The starting design is a 64-residue minibinder with two helices, modelled against small ribosomal subunit protein uS10.

Target sequence: MSDNQRIRIRLKAFDHRLIDRSTREIVETARRTGAIIRGPILLPTKIERYTVLISPNIDKDARDQYEIRTHKRLVDISEPTDKTVDALMKLDLAAGVDVQIELLNKKSGA

Starting binder sequence: EEFRRRKRRVRRRFRQAYEEAKKRSGGNPENILIGLKYFQRMQRAVNRLEAEEEERRRRRRRRQ

The two are predicted to dock like this:
Amino acid sequence: MSDNQRIRIRLKAFDHRLIDRSTREIVETARRTGAIIRGPILLPTKIERYTVLISPNIDKDARDQYEIRTHKRLVDISEPTDKTVDALMKLDLAAGVDVQIELLNKKSGA
Amino acid sequence: EEFRRRKRRVRRRFRQAYEEAKKRSGGNPENILIGLKYFQRMQRAVNRLEAEEEERRRRRRRRQ
């Protein structure tokens, strides 16, 4: 009969402003079509640090530290419709945001 | 400019493919996931194009 279909969208980006804007666009678009939105959930940012020694003896402070930050967001959509998908397909998300679509099955444990 | 046009073209192709797939399936409930997978693929294609353009720009800077 009716299944409570839940879709999870995982968003990843290197720019926190970019991912927040894109997350907002997705949530607003889905909400306009009548879907029930849970989130966004801010997942822990992945931080990778690298130290590069530029020159052994020319500049004492020639250590460059580089960080790569991967920001992550999670949005769950309950009861998505054809209109939800149509609206999302028309959305022009900025480049640099990865989108992962997962199907969450029905009832969660507790 | 030309890079912007390529992104529009990529999006247009995926949107067209989605509409064709939607017609074939006739509103099957599983179409929601399939449609969202088109959205995922479209975004990933746009991201790939952006990455290629950034690499191209990096190479030009090194030649100066």

The binder's first helix brings R11, R15, Y18 and K22 to the target stretch from V85 to L93. Its second helix lays nonpolar side chains against target V85, L88, M89 and I101, and hydrogen-bonds to the target backbone between A94 and I101. Every structure and outcome here is computed, not measured.

Each mutant is made from the baseline, the best design so far, and compared with it. Changed positions always belong to the binder, and the residues they touch belong to the target.

## Mutant 1

The changes are F to L at position 39, Q to H at 43 and E to L at 50. F39 rests against L88, L93 and V99, Q43 hydrogen-bonds to the A94 and V97 backbone, and E50 touches A95. Do they make association less stable?

Result: Yes, predicted association becomes less stable. L39 meets L88, M89 and I101, and L50 stays on A95. H43 loses the A94 bond, a plausible cause.

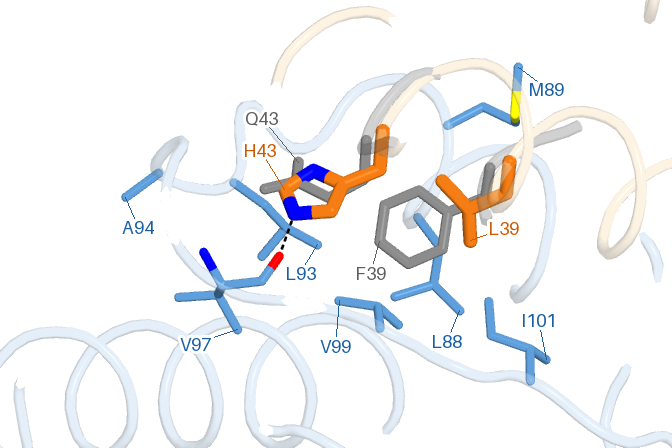
Q to H at position 43 and F to L at 39, with old side chains gray, new ones orange, and target residues including L88, A94 and V97 blue. These views use one predicted model apiece and draw its polar contacts as dashes; the text goes by what most predictions agree on, which may be fewer bonds.

## Mutant 2

Say we change K to N at position 22, L to V at 36 and N to K at 47. K22 forms a salt bridge with D86, L36 touches I7, V85 and I101, and N47 hydrogen-bonds to the G96 and V97 backbone. Gain, loss or no real change?

Result: A large predicted loss. N22 only grazes D86, V36 shifts from V85 toward L103, and K47 trades the backbone bonds for a salt bridge with D98. That charge pair probably cannot offset the missing bonds and altered packing.

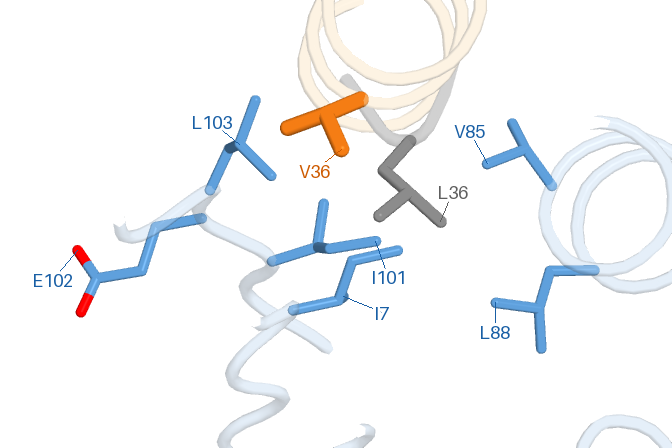
L to V at position 36, near target I7, V85, I101 and L103.

## Mutant 3

This mutant has L to F at position 33, F to Y at 39 and M to Q at 42. L33 touches L103, F39 meets L88, L93 and V99, and M42 leans on M89. Does binding improve?

Result: No, predicted binding is much worse. F33 gains contacts, including I7, and Y39 meets L88, M89 and V99, but Q42 scarcely reaches M89. The polar groups at 39 and 42 may suit this greasy surface poorly.

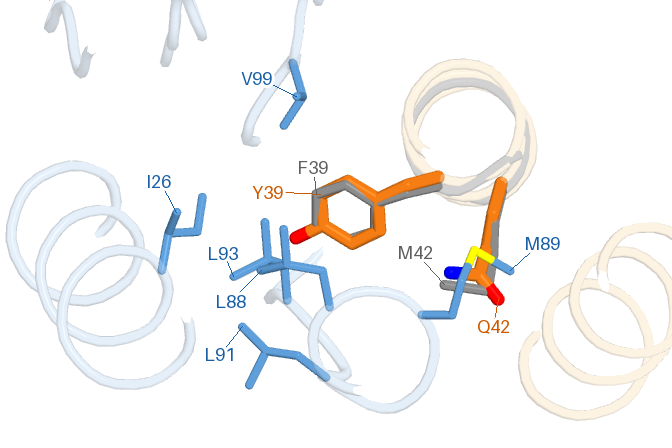
F to Y at position 39 and M to Q at 42, beside target L88, M89 and V99.

## Mutant 4

Consider F to L at position 14, R to Q at 15 and R to Y at 44. F14 brushes M89, while R15 and R44 pair with D92 and D98 respectively and hydrogen-bond to the target backbone. Is binding stronger than the baseline's?

Result: No, modelled binding weakens. L14 remains marginal, Q15 only rests on M89, and Y44 has no lasting contact. Losing the arginines, which complement both acids and backbone oxygens, is the likely cost.

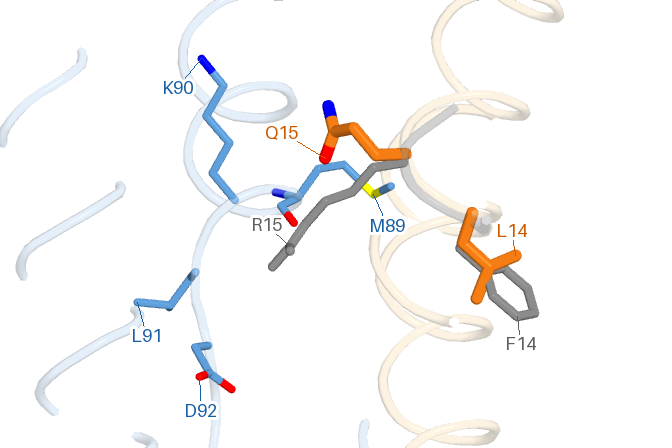
R to Q at position 15 and F to L at 14, facing target M89 through D92.

## Mutant 5

Take R to I at position 15, I to M at 32 and F to Y at 39. R15 engages M89 through D92, I32 touches P80 through D82 and V85, and F39 meets L88, L93 and V99. Would this improve, impair or maintain binding?

Result: It is predicted to impair binding greatly. I15 keeps only M89, M32 leaves D82, and Y39 adds M89 and I101. The extra packing probably cannot repay losing the arginine's polar bonds and placing a hydroxyl among nonpolar groups.

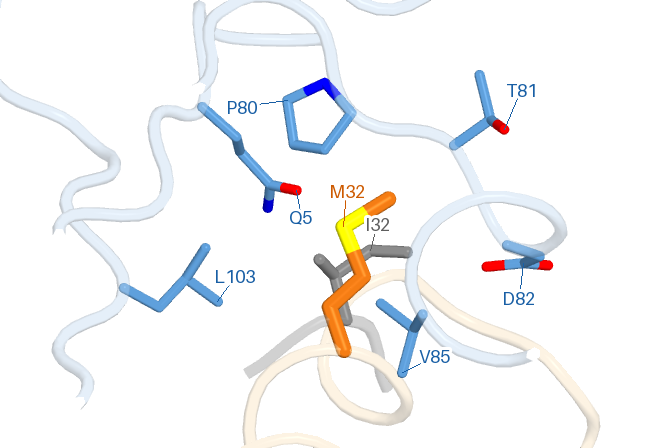
I to M at position 32, near target P80, T81, D82 and V85.

## Mutant 6

The changes are P to S at position 29, F to W at 39 and E to L at 50. P29 has no regular partner, F39 touches L88, L93 and V99, and E50 meets A95. Can you order this mutant without fear of losing binding?

Result: Yes, binding is predicted to improve, and this becomes the baseline. S29 grazes Q5, L50 keeps A95, and binder K7 now pairs with D92. W39 reaches I9 and I26 and hydrogen-bonds to the L88 backbone, so its deeper fit may contribute.

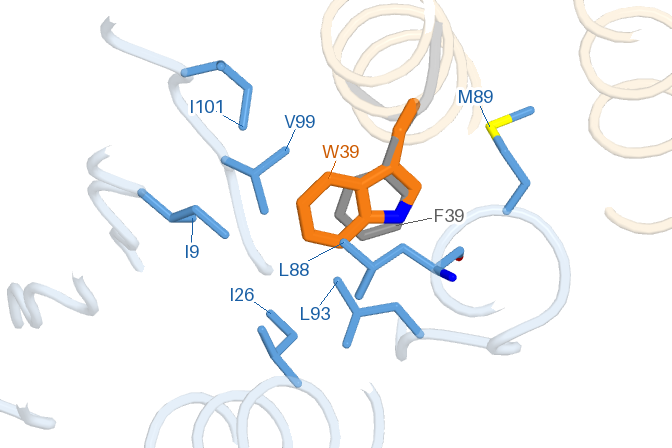
F to W at position 39, among target I9, I26, L88, M89 and I101.

## Mutant 7

This mutant has S to Q at position 29, I to V at 32 and L to F at 36. S29 grazes Q5, I32 touches P80, T81 and V85, and L36 meets I7, V85 and I101. Is association less stable?

Result: Yes, computed association is far less stable. No reliable arrangement of the complex emerges, so contacts cannot explain why. Crowding by the rigid F36 ring is one possibility.

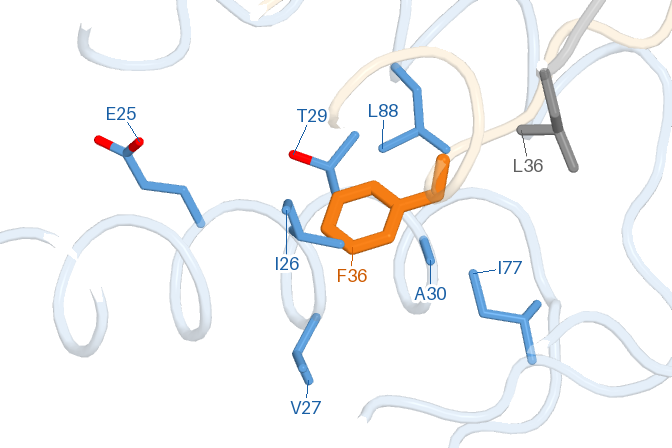
L to F at position 36, overlaid on the earlier design's pose, with target I26, I77 and L88.

## Mutant 8

Say we introduce K to F at position 7, Q to L at 43 and L to A at 50. K7 engages D92 and the L93 backbone, Q43 bonds to the A94 and V97 backbone, and L50 covers A95. Gain, loss or no real change?

Result: A predicted loss. F7 finds no steady partner, A50 hardly reaches A95, and L43 retains packing against L93 and V99. Leucine's side chain cannot hydrogen-bond, which probably accounts for part of the drop.

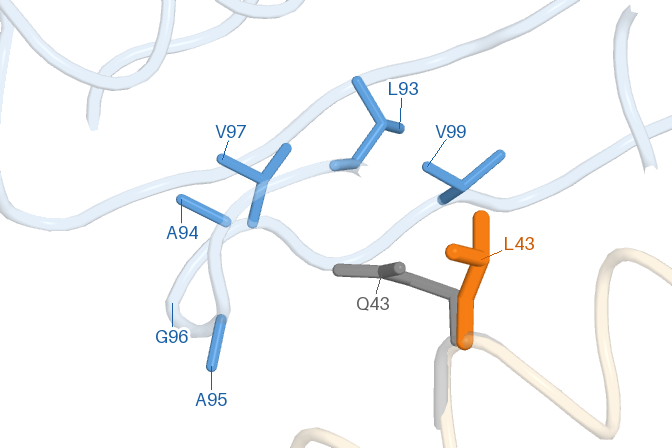
Q to L at position 43, beside target L93, A94, V97 and V99.

## Mutant 9

Consider K to Q at position 7, R to L at 44 and L to E at 50. K7 pairs with D92, R44 engages D98 and the V99 backbone, and L50 touches A95. Do these changes improve binding?

Result: No, they make predicted binding worse. Q7 merely brushes A95, L44 loses steady contact, and E50 still meets A95. Removing positive charges that face target acids is a likely reason.

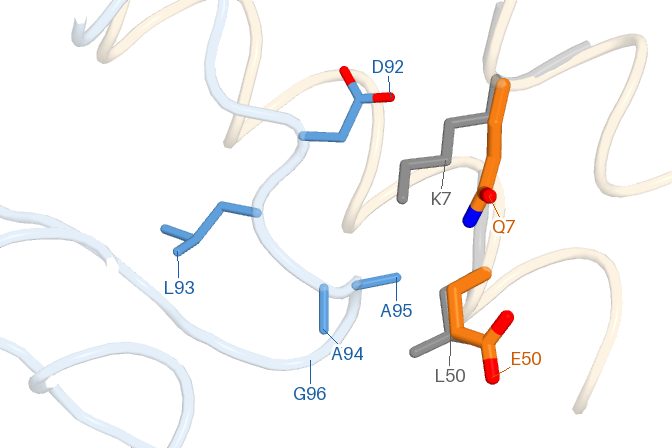
K to Q at position 7 and L to E at 50, near target D92 through G96.

## Mutant 10

Take N to E at position 28, S to L at 29 and W to L at 39. N28 has no regular partner, S29 grazes Q5, and W39 touches I9, I26, L88, M89 and I101. Is binding stronger than the baseline's?

Result: Yes, stronger binding is predicted, and this becomes the baseline. E28 meets T81 and bonds to the D82 backbone despite the like charge, while L29 settles against Q5. L39 keeps L88, M89 and I101. New contacts at the start of the binder's second helix may outweigh the tryptophan's lost reach, though no change is tested alone.

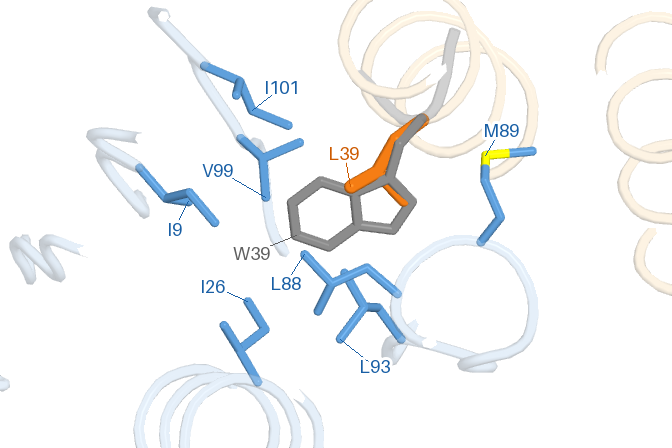
W to L at position 39, among target I9, I26, L88, M89 and I101.

## Mutant 11

The changes are K to V at position 22, L to M at 36 and V to I at 46. K22 pairs with D86, L36 touches I7, I101 and L103, and V46 meets A95. Would they improve, impair or maintain binding?

Result: They are expected to roughly maintain it, and the baseline stays. V22 loses D86, M36 keeps its neighbours and adds E102, and I46 holds A95. The salt bridge appears either dispensable or compensated by packing.

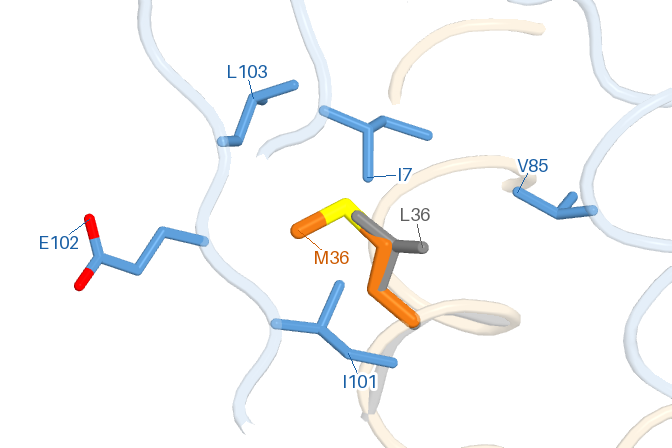
L to M at position 36, near target I7, I101, E102 and L103.

## Mutant 12

This mutant has K to L at position 7, M to L at 42 and N to H at 47. K7 now only grazes A95, M42 touches M89, and N47 bonds to the G96 and V97 backbone. Can you order it without fear of losing binding?

Result: No, predicted binding drops sharply. The binder's placement is too uncertain to assign contacts. Histidine may fail to reproduce the asparagine's bonds, or branched leucine may fit M89 poorly.

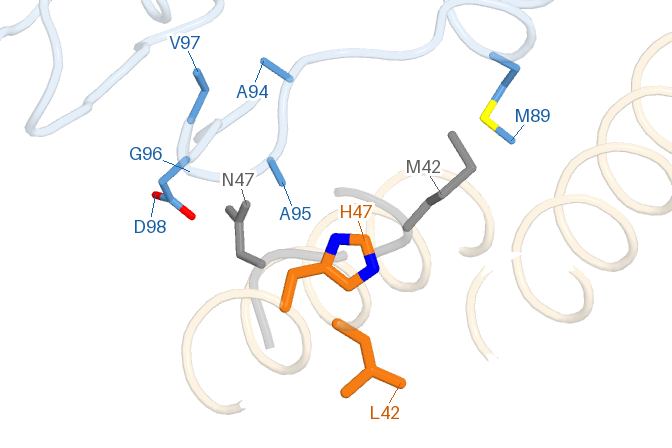
N to H at position 47 and M to L at 42, overlaid on the earlier design's pose, with target M89, G96 and V97.

## Mutant 13

Consider K to E at position 22, E to A at 28 and L to V at 33. K22 pairs with D86, E28 meets T81 and D82, and L33 touches L103. Do these changes destabilize association?

Result: Yes, modelled association is much less stable. E22 sits near the acids D82 and D86, A28 loses steady contact, and V33 scarcely reaches L103. Charge repulsion probably compounds the thinner packing.

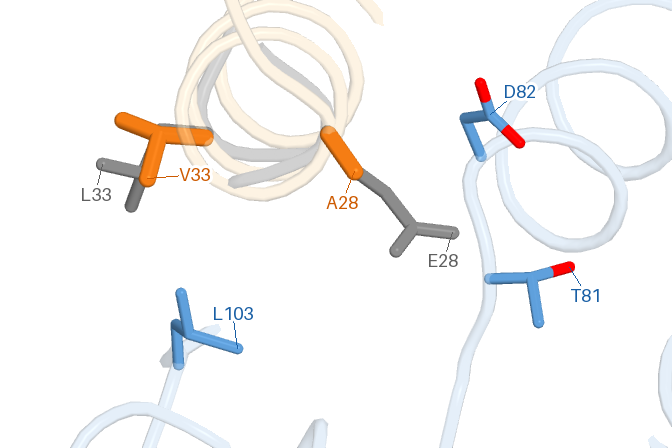
E to A at position 28 and L to V at 33, with target T81, D82 and L103.

## Mutant 14

Say we change R to K at position 11, N to Q at 31 and V to T at 46. R11 lies against D92 in a salt bridge, N31 brushes D82, and V46 touches A95. Gain, loss or no real change?

Result: A computed loss. K11 keeps the bridge without the packing, Q31 remains peripheral, and T46 hardly meets A95. Binder R15 also loses its D92 bridge, suggesting that shape matters here alongside charge.

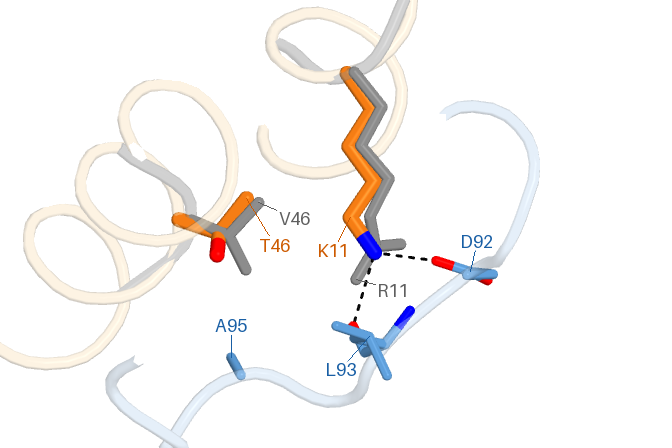
R to K at position 11 and V to T at 46, with target D92, L93 and A95.

## Mutant 15

Take I to A at position 32, L to M at 36 and L to M at 39. I32 touches T81, V85 and L103, L36 meets I7, I101 and L103, and L39 contacts L88, M89 and I101. Does binding improve?

Result: No, predicted binding is far worse. A32 makes only glancing contacts, M36 swaps L103 for V85, and M39 loses M89. Since mutant 11 tolerates M36, reduced packing at 32 and 39 is the likelier cause.

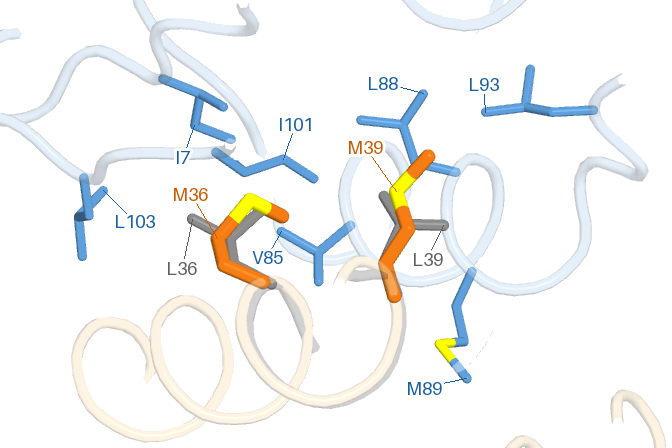
L to M at positions 36 and 39, among target I7, V85, L88, M89 and I101.

## Mutant 16

The changes are L to P at position 33, Q to H at 43 and L to M at 50. L33 touches L103, Q43 bonds to the A94 and V97 backbone, and L50 covers A95. Do they bring stronger binding than the baseline's?

Result: No, computed binding weakens greatly, with no trustworthy model of the contacts. Proline may distort the binder's helix, and histidine may again be a poor substitute for glutamine.

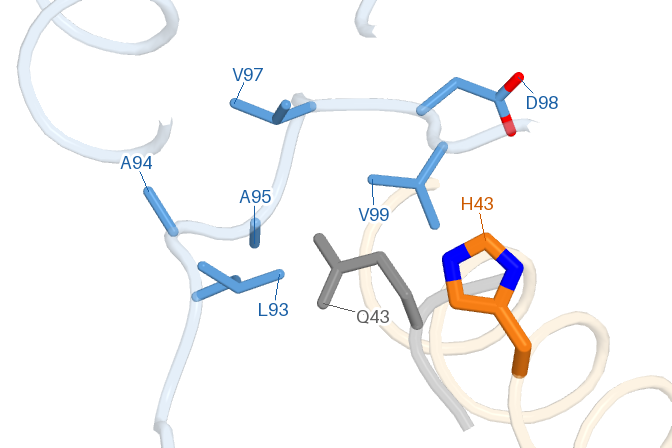
Q to H at position 43, overlaid on the earlier design's pose, with target L93, A94, V97 and V99.

## Mutant 17

This mutant has F to Y at position 3, E to M at 28 and M to F at 42. F3 brushes A95, E28 bonds to the D82 backbone, and M42 leans on M89. Would this improve, impair or maintain binding?

Result: It is predicted to impair binding severely. The binder cannot be placed reliably, so the cause is unclear. The M28 side chain probably cannot replace the hydrogen bond, and F42 might crowd M89.

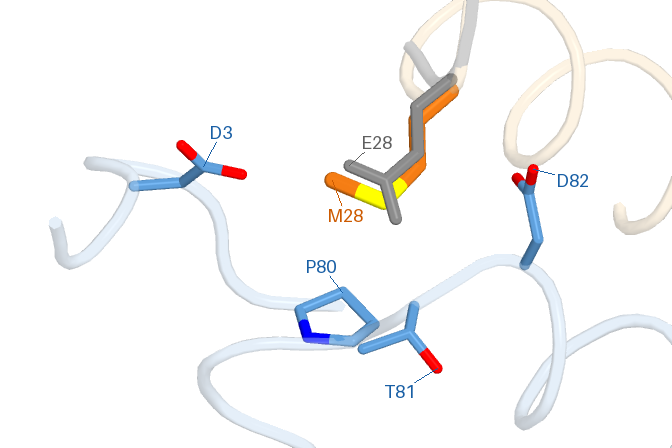
E to M at position 28, near target P80, T81 and D82.

## Mutant 18

Consider Y to H at position 18, G to S at 35 and Y to W at 38. Y18 hydrogen-bonds to D86 and touches M89, G35 grazes V85 and M89, and Y38 rests on M89. Can you order this without fear of losing binding?

Result: No, binding is expected to fall steeply. H18 keeps M89 but loses D86, S35 presses against V85, and W38 nearly leaves M89. The tyrosines may supply a fit and a hydrogen bond that their replacements miss.

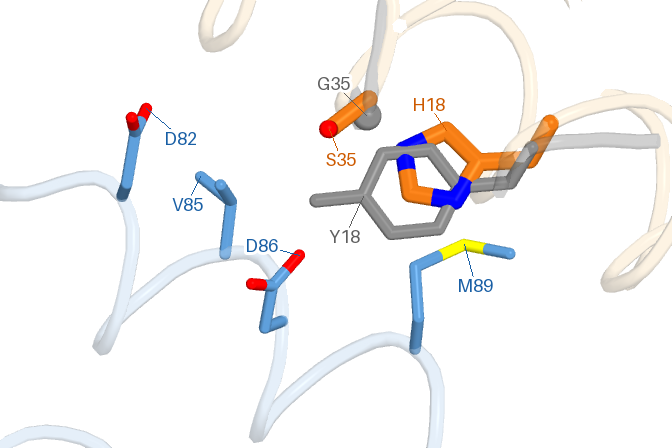
Y to H at position 18 and G to S at 35, beside target V85, D86 and M89.

## What the target wants

The best design is mutant 10, predicted to bind far better than the start, with a confidently modelled interface. Relative to the start, it carries N to E at position 28, P to L at 29, F to L at 39 and E to L at 50.

Final binder sequence: EEFRRRKRRVRRRFRQAYEEAKKRSGGELENILIGLKYLQRMQRAVNRLLAEEEERRRRRRRRQ

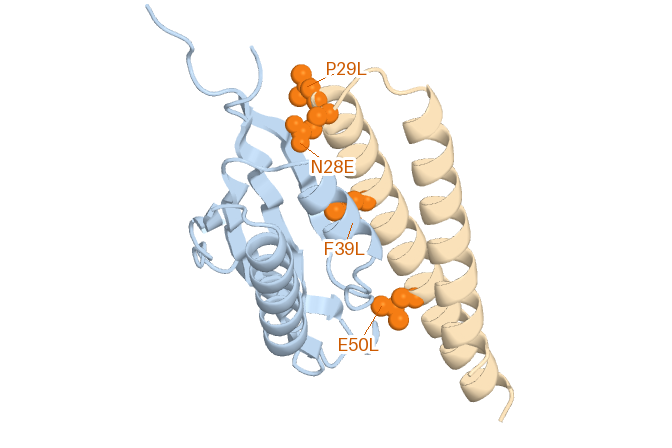
The whole final complex, with the target pale blue, the binder pale orange, and side chains that differ from the start as orange spheres.

Because the changes come in groups, each position's role is an inference. The predictions favor a nonpolar binder face of I32, L33, L36, L39 and M42 against target I7, V85, L88, M89, I101 and L103, flanked by binder Y18 and Y38. Position 36 also accepts methionine, and 39 accepts tryptophan. Binder E28 and L29 extend this face at one end, while V46 and L50 cover target A95 at the other.

They also favor binder Q40, Q43 and N47, whose amides can hydrogen-bond to exposed target backbone, although position 40 is never varied. Arginines are preferred at 11 and 15, facing target D92, and at 44, facing target D98.

The predictions argue against shrinking binder positions 32, 33 or 36, placing tyrosine at 39 or proline at 33, replacing M42, Q43 or N47, and putting an acid at 22 beside target D82 and D86.